# A helical minibinder against a HAD-IA family hydrolase

A cysteine sits at the end of a helix in our target, a HAD-IA family hydrolase from Acidaminobacter. Around it lie acidic side chains, the start of the chain and a leucine-rich C-terminal helix. A 94-residue minibinder faces this site with its helices 1 and 3.

Target sequence: MINTLIFDFDGTIIDTNLIIAKGLNLFSKAYRGSRLSQHELEQLTGKPLHDQMAALNPERADEMTARFRKWYAQRHDALTKAFQGMDELFDDLRQCSFKMAIVTNNSREGVQMGLKHLGMHHLFQTVITCDDVKEKKPSPEGVHLALKRMNVRPEEALFIGDSSGDLIASRRAGVANVLVGWTSVRRETLMAHQPDFVIEHPLELLQVVSLAEEQIA

Starting binder: MKLKKFSSEDLKKLSMLAAIALKRLDKLLKNSGSSFSSETTKEMIRMKEKLIKVIDELSNSSSKISPEKIKEIDKVILEALRLFFEESKKLFNQ

In silico complex, binder last:
């Protein structure tokens, strides 16, 4: 039976879409003279920050990256929130005594800022960031580390995420995965990775946890 | 091993899931009950009664519970959570 839940953070628990879109457009105007088209925004979504800045202005990418991080930190709490239903889900999960972890490609500073803002910093027994691993998702390294720290077998865990990196990393680690329906990535791209479960609302995770032993075993 | 598949921890987890489903349906009826048809209200009340029975059966688990009974219990929990989710979504989309 599933007893452990491993979450991605950005795009899964915390909605950073608004702050990212505002920041990318602000920097696009400042460093190349125009706003991003919707197509351009879609092409940049999900890329590492430095690659996003380099796409806008290759010669100034390092400077822009540092400035974006400062701007982002100043606006973070006003422009980010948990996805709808996440607070209710975590209230329920606390009552069920699940082991909970985060495995994120974000920095420790970035994820701690978000957890503090959401009041969720005490929910997770382990938080694995890009600072804890040699290779980020889609490498399974972070998932393996989380399982090891919690003393959990892969078959006792689910990985909940919103990206190809989440689906690949969990699969490689032998952990069943759950794709969230509020992902900003095209559904067709993600379905090609054959997620074990898809949920459209956070509370549906309670249904998946109930079924996962029968479908995975 | 049969014991590992249906351990006391597994039964405790099912009991907690059933209690959560019951709590969510109860709050939905108390907070928004006037928004539901008589038929939907009756369905929610009937589902709450099933969940109470499930919780009672699980709390009396000093006897072993068959795999078939575990599947039946899990189905009740799933139906209750689905009912809660679908009716909550309708209220959100009004």
């Amino acid at each position: 039976m599933i007893n452990t839940l491993i979450f991605d953070f950005d795009g899964t628990i915390i909605d950073t879409n608004l702050i990212i879109a505002k920041g990318l457009n602000l920097f696009s105007k400042a460093y190349r003279g125009s706003r991003l088209s919707q197509h351009e925004l879609e092409q940049l979504t999900g890329k590492p920050l430095h690659d996003q800045m380099a796409a806008l202005n290759p010669e100034r990418a390092d400077e822009m990256t540092a400035r974006f991080r400062k701007w982002y930190a100043q606006r973070h709490d006003a422009l980010t929130k948990a996805f709808q239903g996440m607070d209710e889900l975590f209230d329920d999960l606390r009552q069920c005594s699940f082991k909970m972890a985060i495995v994120t490609n974000n920095s420790r500073e970035g994820v701690q800022m978000g957890l503090k803002h959401l009041g969720m910093h005490h929910l997770f027994q382990t938080v694995i960031t890009c600072d804890d691993v040699k290779e980020k998702k889609p490498s399974p390294e972070g998932v393996h580390l989380a399982l090891k720290r919690m003393n959990v077998r892969p078959e006792e865990a689910l990985f909940i995420g919103d990206s190809s990196g989440d689906l690949i990393a969990s699969r490689r680690a032998g952990v069943a995965n759950v794709l969230v329906g509020w992902t900003s990535v095209r559904r067709e791209t993600l379905m090609a990775h054959q997620p074990d479960f898809v949920i459209e609302h956070p509370l549906e995770l309670l249904q998946v946890v109930s079924l996962a032993e029968e479908q995975i075993a | 091993m049969k014991l590992k598949k249906f351990s006391s921890e597994d039964l405790k987890k099912l009991s907690m899931l059933a209690a959560i489903a019951l709590k969510r349906l109860d709050k939905l009826l108390k907070n928004s009950g006037s928004s539901f048809s008589s038929e939907t209200t009756k369905e929610m009340i009937r589902m709450k009664e099933k969940l109470i029975k499930v919780i009672d059966e699980l709390s009396n688990s000093s006897s072993k519970i068959s795999p078939e009974k575990i599947k039946e219990i899990d189905k009740v929990i799933l139906e209750a959570l689905r009912l809660f989710f679908e009716e909550s979504k309708k209220l959100f989309n009004q």

Every structure and binding outcome here is computed, and none is measured. Each variant makes one or two swaps in the incumbent, the best binder so far.

## 1. Lys4→Arg and Leu78→Gln

This pair of swaps is predicted to enhance affinity over the starting binder. Loop position 4 makes no steady contact with either side chain. On helix 3, Leu78 rests against target Gln207 and Leu211. Glutamine still touches that leucine and adds hydrogen bonds to target Ser210 and the Gln207 backbone, while binder Leu17 also reaches the serine. An amide plausibly suits this partly polar patch, although the swaps are not tested separately. Both are carried forward.

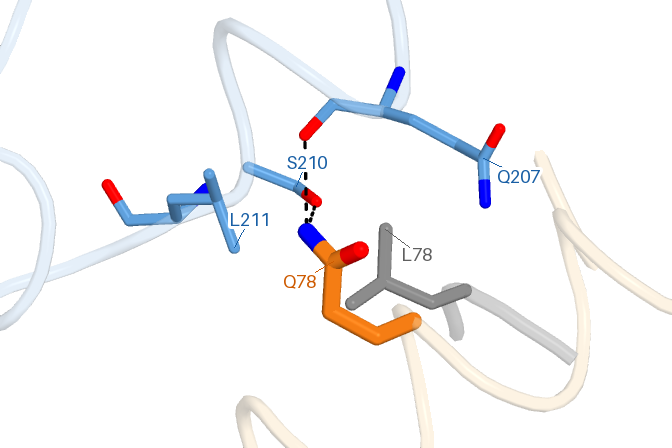
Leu78→Gln beside target Gln207, Ser210 and Leu211, with the old side chain gray, the new one orange and target residues blue. Only one of the repeated predictions is pictured each time, with dashes for its possible hydrogen bonds; a bond that most other predictions lack is treated as absent in the text.

## 2. Leu17→Gln and Phe84→Tyr

The predicted effect of these swaps on binding is strongly negative. In the incumbent, Leu17 on helix 1 lies against target Cys96, Val209 and Ser210, and binder Phe84 on helix 3 covers target Leu203. Both swaps bring polar groups to largely nonpolar contacts, which may be the cost, but the variant cannot be placed reliably on the target. Neither is kept.

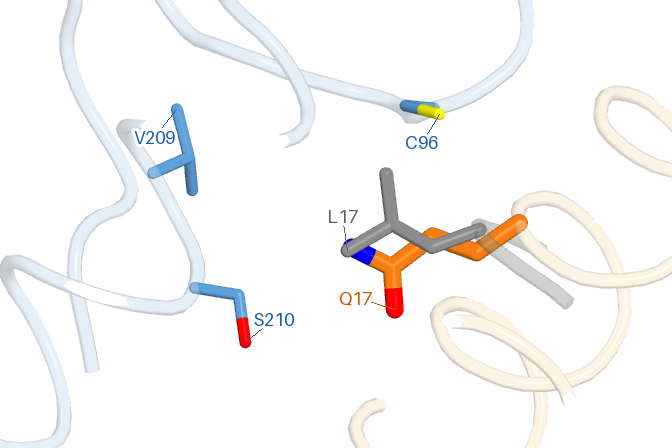
Leu17→Gln with target Cys96, Val209 and Ser210.

## 3. Lys13→Tyr and Leu17→Asn

For these helix 1 swaps, the computed verdict is very unfavorable. Binder Lys13 lies along target Met1, Asn3 and Phe98. Tyrosine replaces its flexible, charged chain with a rigid ring, while asparagine makes position 17 polar again. No dependable pose emerges, so either change could be responsible. The incumbent stays.

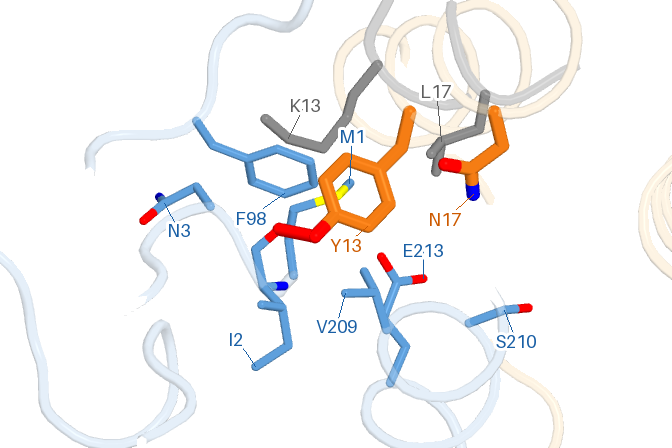
Lys13→Tyr and Leu17→Asn among target residues including Met1, Asn3, Phe98 and Val209.

## 4. Leu81→Tyr and Phe85→His

Computationally, this variant binds less well than the incumbent. On helix 3, Leu81 meets target Leu206 and Gln207, and binder Phe85 spans target Leu203, Glu204 and Gln207. Tyrosine may be too bulky and histidine too polar for this seam, though the variant's placement is too uncertain to tell. Both swaps are dropped.

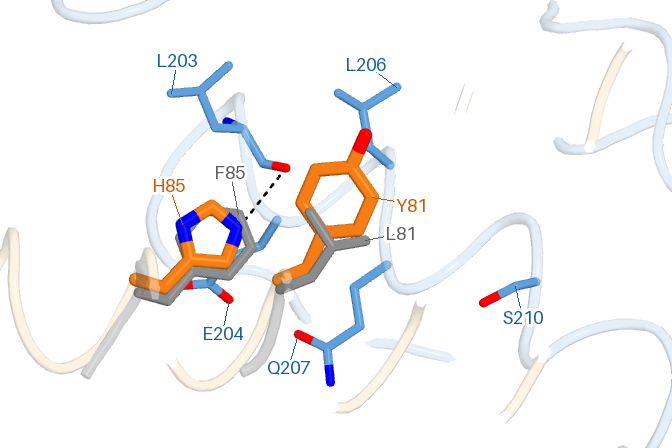
Leu81→Tyr and Phe85→His opposite target Leu203, Glu204, Leu206 and Gln207.

## 5. Met16→Ala and Phe92→Arg

Here the two swaps raise predicted binding. Met16 on helix 1 touches target Gln95 and Cys96, whereas alanine retains only the cysteine. Near the end of helix 3, binder position 92 gives up target Gln84 and, as arginine, grazes target His201. The contacts alone do not explain the gain, though a small residue may let helix 1 settle more easily. Both swaps enter the incumbent.

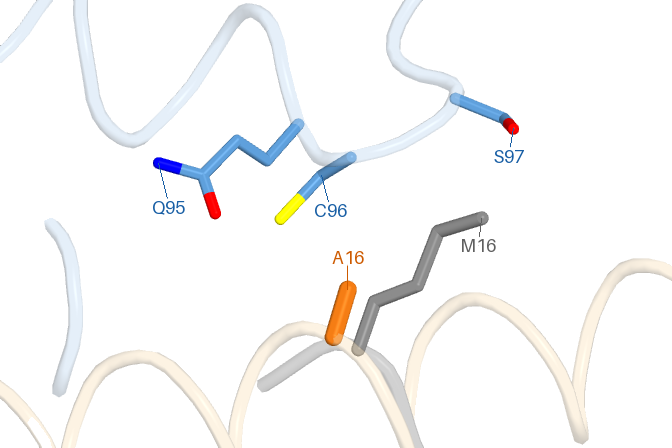
Met16→Ala beside target Gln95, Cys96 and Ser97.

## 6. Arg4→Val and Lys71→His

This variant is predicted to roughly preserve the incumbent's affinity. Valine loses the loop's faint touch on target Met1, while histidine on helix 3 turns a glancing contact with target Glu214 into a firmer one. These peripheral contacts may simply matter little. Neither swap is retained.

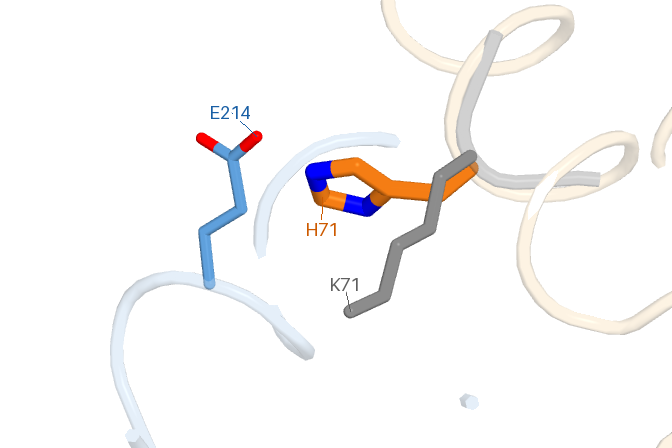
Lys71→His next to target Glu214.

## 7. Leu81→Ile and Arg82→Thr

The modelled effect of these helix 3 swaps on binding is negative. Isoleucine keeps leucine's partners, target Leu206 and Gln207, and threonine hydrogen-bonds to that glutamine, which arginine only brushes. However, binder Gln78 loses its bond to the target Gln207 backbone. Both new residues branch at the β-carbon, a shape less comfortable in helices, and may shift the local fit. A new hydrogen bond is thus no guarantee of progress, and the incumbent stands.

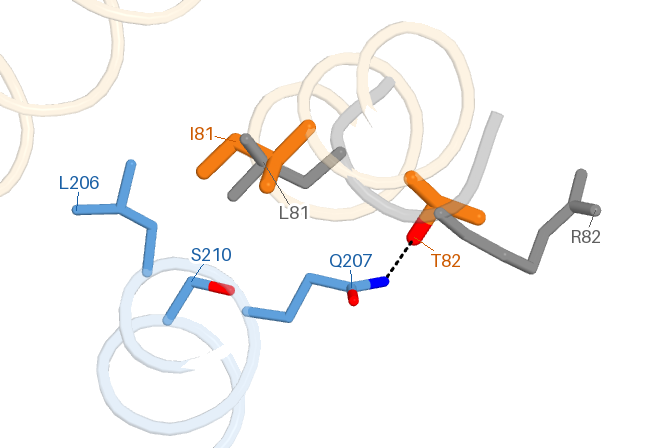
Leu81→Ile and Arg82→Thr with target Leu206, Gln207 and Ser210.

## 8. Leu14→Asn and Arg24→Glu

For this helix 1 pair, the predicted binding verdict is unfavorable. Binder Arg24 forms a salt bridge with target Asp92, hydrogen-bonds to the target's Glu88 backbone and leans on its Leu203. Glutamate instead puts negative charge beside the aspartate, and asparagine loses Leu14's contact with target Met1. Binder Leu17 also leaves target Cys96, and binder Gln78 loses its backbone bond. Repulsion is a likely contributor, and neither swap is kept.

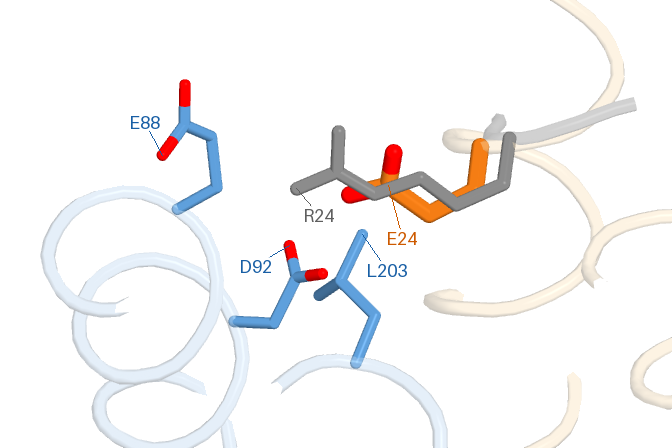
Arg24→Glu near target Glu88, Asp92 and Leu203.

## 9. Arg4→Phe

Computationally, the binder carrying Arg4→Phe binds about as well as the incumbent. Arginine only skims target Met1, and the ring finds no lasting partner. This loop position appears to lie outside the working interface, and arginine stays.

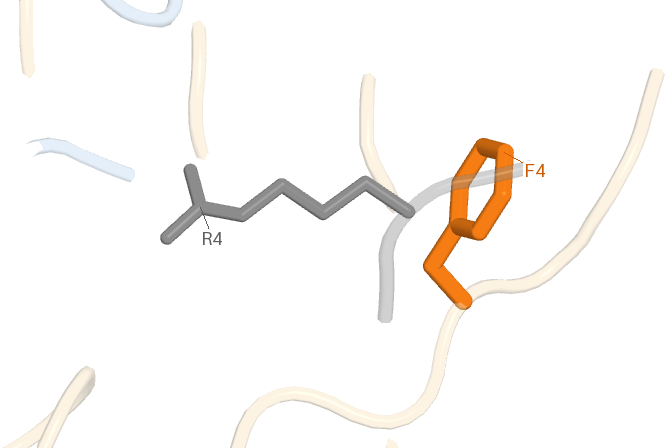
Arg4→Phe, with the old binder laid onto the new pose and no target residue close enough to draw.

## 10. Lys13→Arg

Here Lys13→Arg raises predicted binding. Like lysine, arginine hydrogen-bonds to the backbone of target Ile2 and lies against target Phe98, but its other contact moves from target Met1 to Asn3. Binder Phe6 now meets target Met1, and binder Leu17 reaches target Val209. The longer side chain, with its flat guanidinium group, seems to seat helix 1 better against these loops. As a lone swap it earns the credit, and it is carried forward.

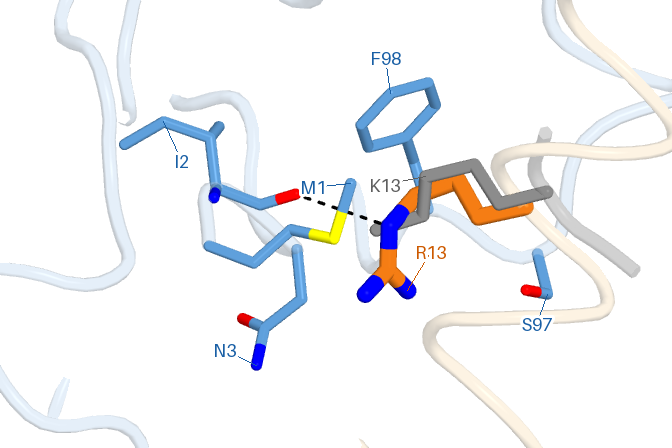
Lys13→Arg beside target Met1, Ile2, Asn3 and Phe98.

## 11. Ala16→Leu and Leu81→Thr

Compared with the incumbent, this pair is predicted to reduce affinity sharply. Leucine adds bulk where binder Ala16 meets target Cys96, and threonine offers target Leu206 and Gln207 a shorter, more polar side chain. Crowding and lost packing are both plausible, but there is no trustworthy pose to inspect. Both swaps are discarded.

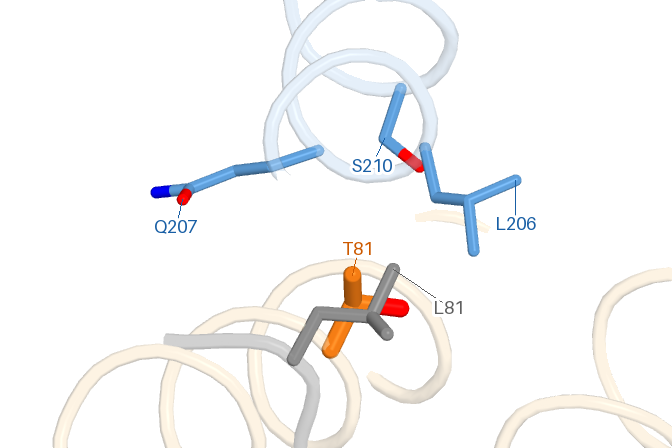
Leu81→Thr opposite target Leu206, Gln207 and Ser210.

## 12. Ala16→Leu and Ile20→Leu

The computed effect of these helix 1 swaps on binding is negative. Binder position 16 still touches target Cys96, and position 20 extends its reach from target Asp92 to include Cys96 and Leu206. Yet binder Lys23 loses its salt bridge to target Asp92, and binder Arg24 leaves target Leu203. Extra packing in one spot may displace the next turn of helix. The incumbent is unchanged.

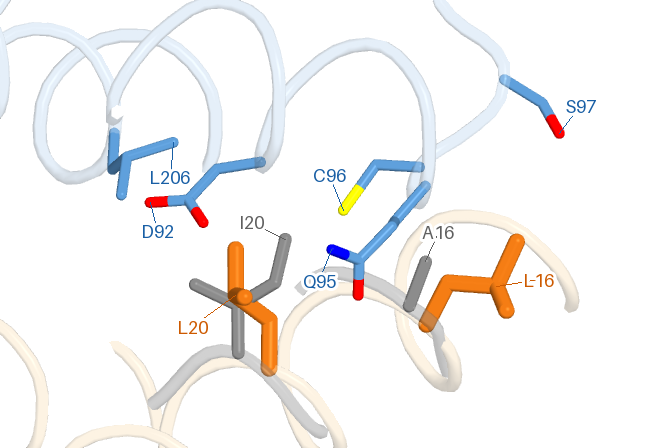
Ala16→Leu and Ile20→Leu with target Asp92, Gln95, Cys96 and Leu206.

## 13. Arg24→Lys and Phe85→Val

For these swaps, the modelled binding verdict is favorable. Arginine pairs with target Asp92 and touches target Leu203, whereas lysine forms salt bridges with both target Glu88 and Asp92. Binder Lys23 loses its own bridge to that aspartate. Valine gives up target Leu203 but keeps Glu204, and binder Arg92 settles against target His201. Sharing a positive charge between neighboring acids may help, although neither swap is isolated. Both join the incumbent.

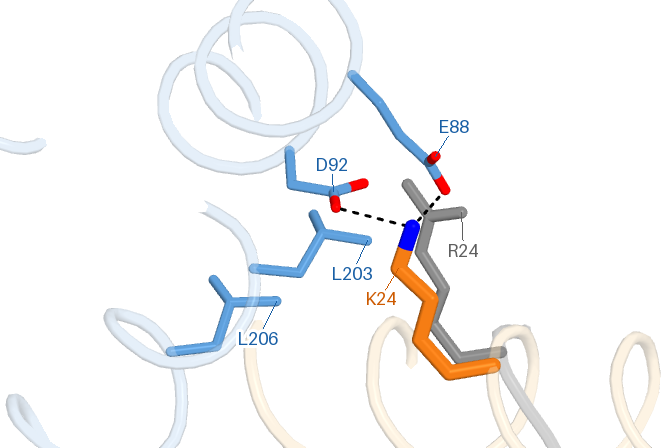
Arg24→Lys near target Glu88, Asp92, Leu203 and Leu206.

## 14. Lys24→Asp

Computationally, the binder carrying Lys24→Asp binds far less well than the incumbent. Lysine's salt bridges to target Glu88 and Asp92 give way to a carboxylate close to the latter. Binder Lys23 regains its bridge, apparently without compensating, and binder Leu17 loses target Cys96. This single swap supports the charge repulsion suspected in variant 8. Lysine stays.

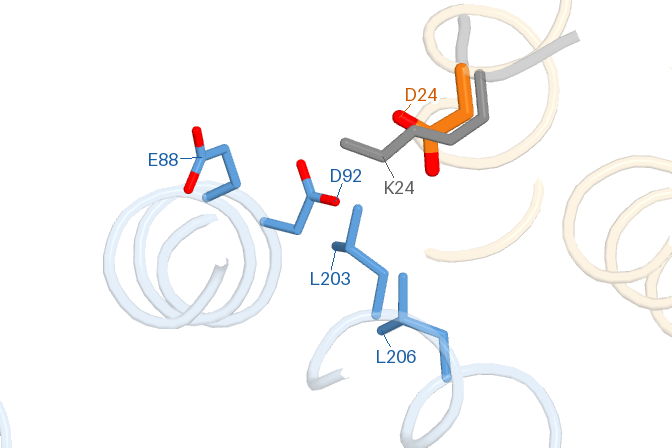
Lys24→Asp near target Glu88, Asp92, Leu203 and Leu206.

## 15. Ile77→Val and Leu81→Met

Here the two helix 3 swaps raise expected binding. Binder Ile77 has no steady partner, and valine just grazes target Ser210. Methionine keeps leucine's contacts with target Leu206 and Gln207, while binder Arg82 now rests on that glutamine. A flexible, unbranched side chain may fit this seam better, but valine could also contribute. Both swaps are kept.

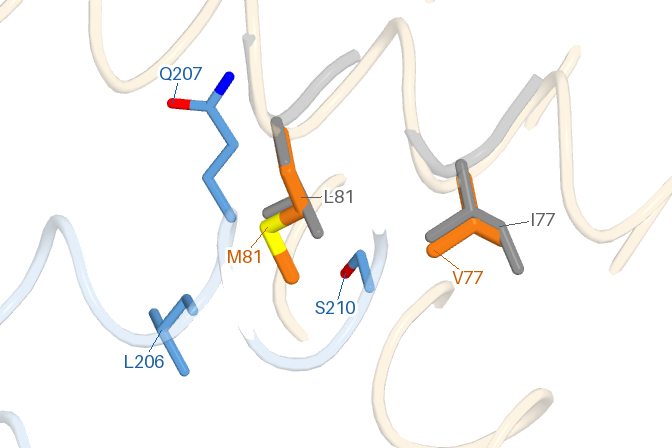
Ile77→Val and Leu81→Met with target Leu206, Gln207 and Ser210.

## The resulting design

Variant 15 is the best overall and is predicted to bind far better than the start. It carries Lys4→Arg, Lys13→Arg, Met16→Ala, Arg24→Lys, Ile77→Val, Leu78→Gln, Leu81→Met, Phe85→Val and Phe92→Arg.

Final binder: MKLRKFSSEDLKRLSALAAIALKKLDKLLKNSGSSFSSETTKEMIRMKEKLIKVIDELSNSSSKISPEKIKEIDKVVQEAMRLFVEESKKLRNQ

Its interface is modelled with confidence, and some contacts have shifted along the way. Binder Arg13 lies against target Asn3, Cys96 and Phe98, binder Gln78 hydrogen-bonds to the backbone of target Ser210, and binder Arg92 forms a salt bridge with target Glu204.

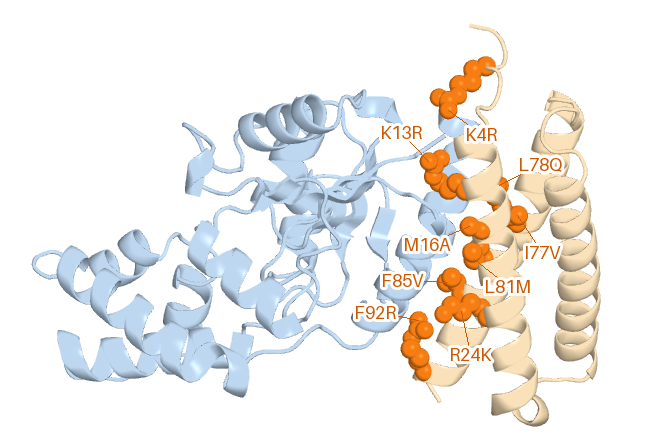
The final complex, with the target pale blue, the binder pale orange and side chains that differ from the start as orange spheres.

## What this target wants

On binder helix 1, the predictions favor arginine at position 13, beside the target's N-terminus and Phe98, and a positive charge at 24, facing target Glu88 and Asp92. Single swaps support both choices. Paired swaps suggest, less firmly, a small residue at 16 and a nonpolar one at 17, both against target Cys96.

On helix 3, where all the evidence comes from pairs, the favored designs have a hydrogen-bonding glutamine at 78, methionine or leucine at 81, nonpolar side chains at 84 and 85, and arginine at 92. Loop position 4 appears tolerant.

Above all, the predictions argue against an acid at binder position 24. They also counsel caution with polar residues at 17, bulk at 16, and aromatic or β-branched side chains at 81.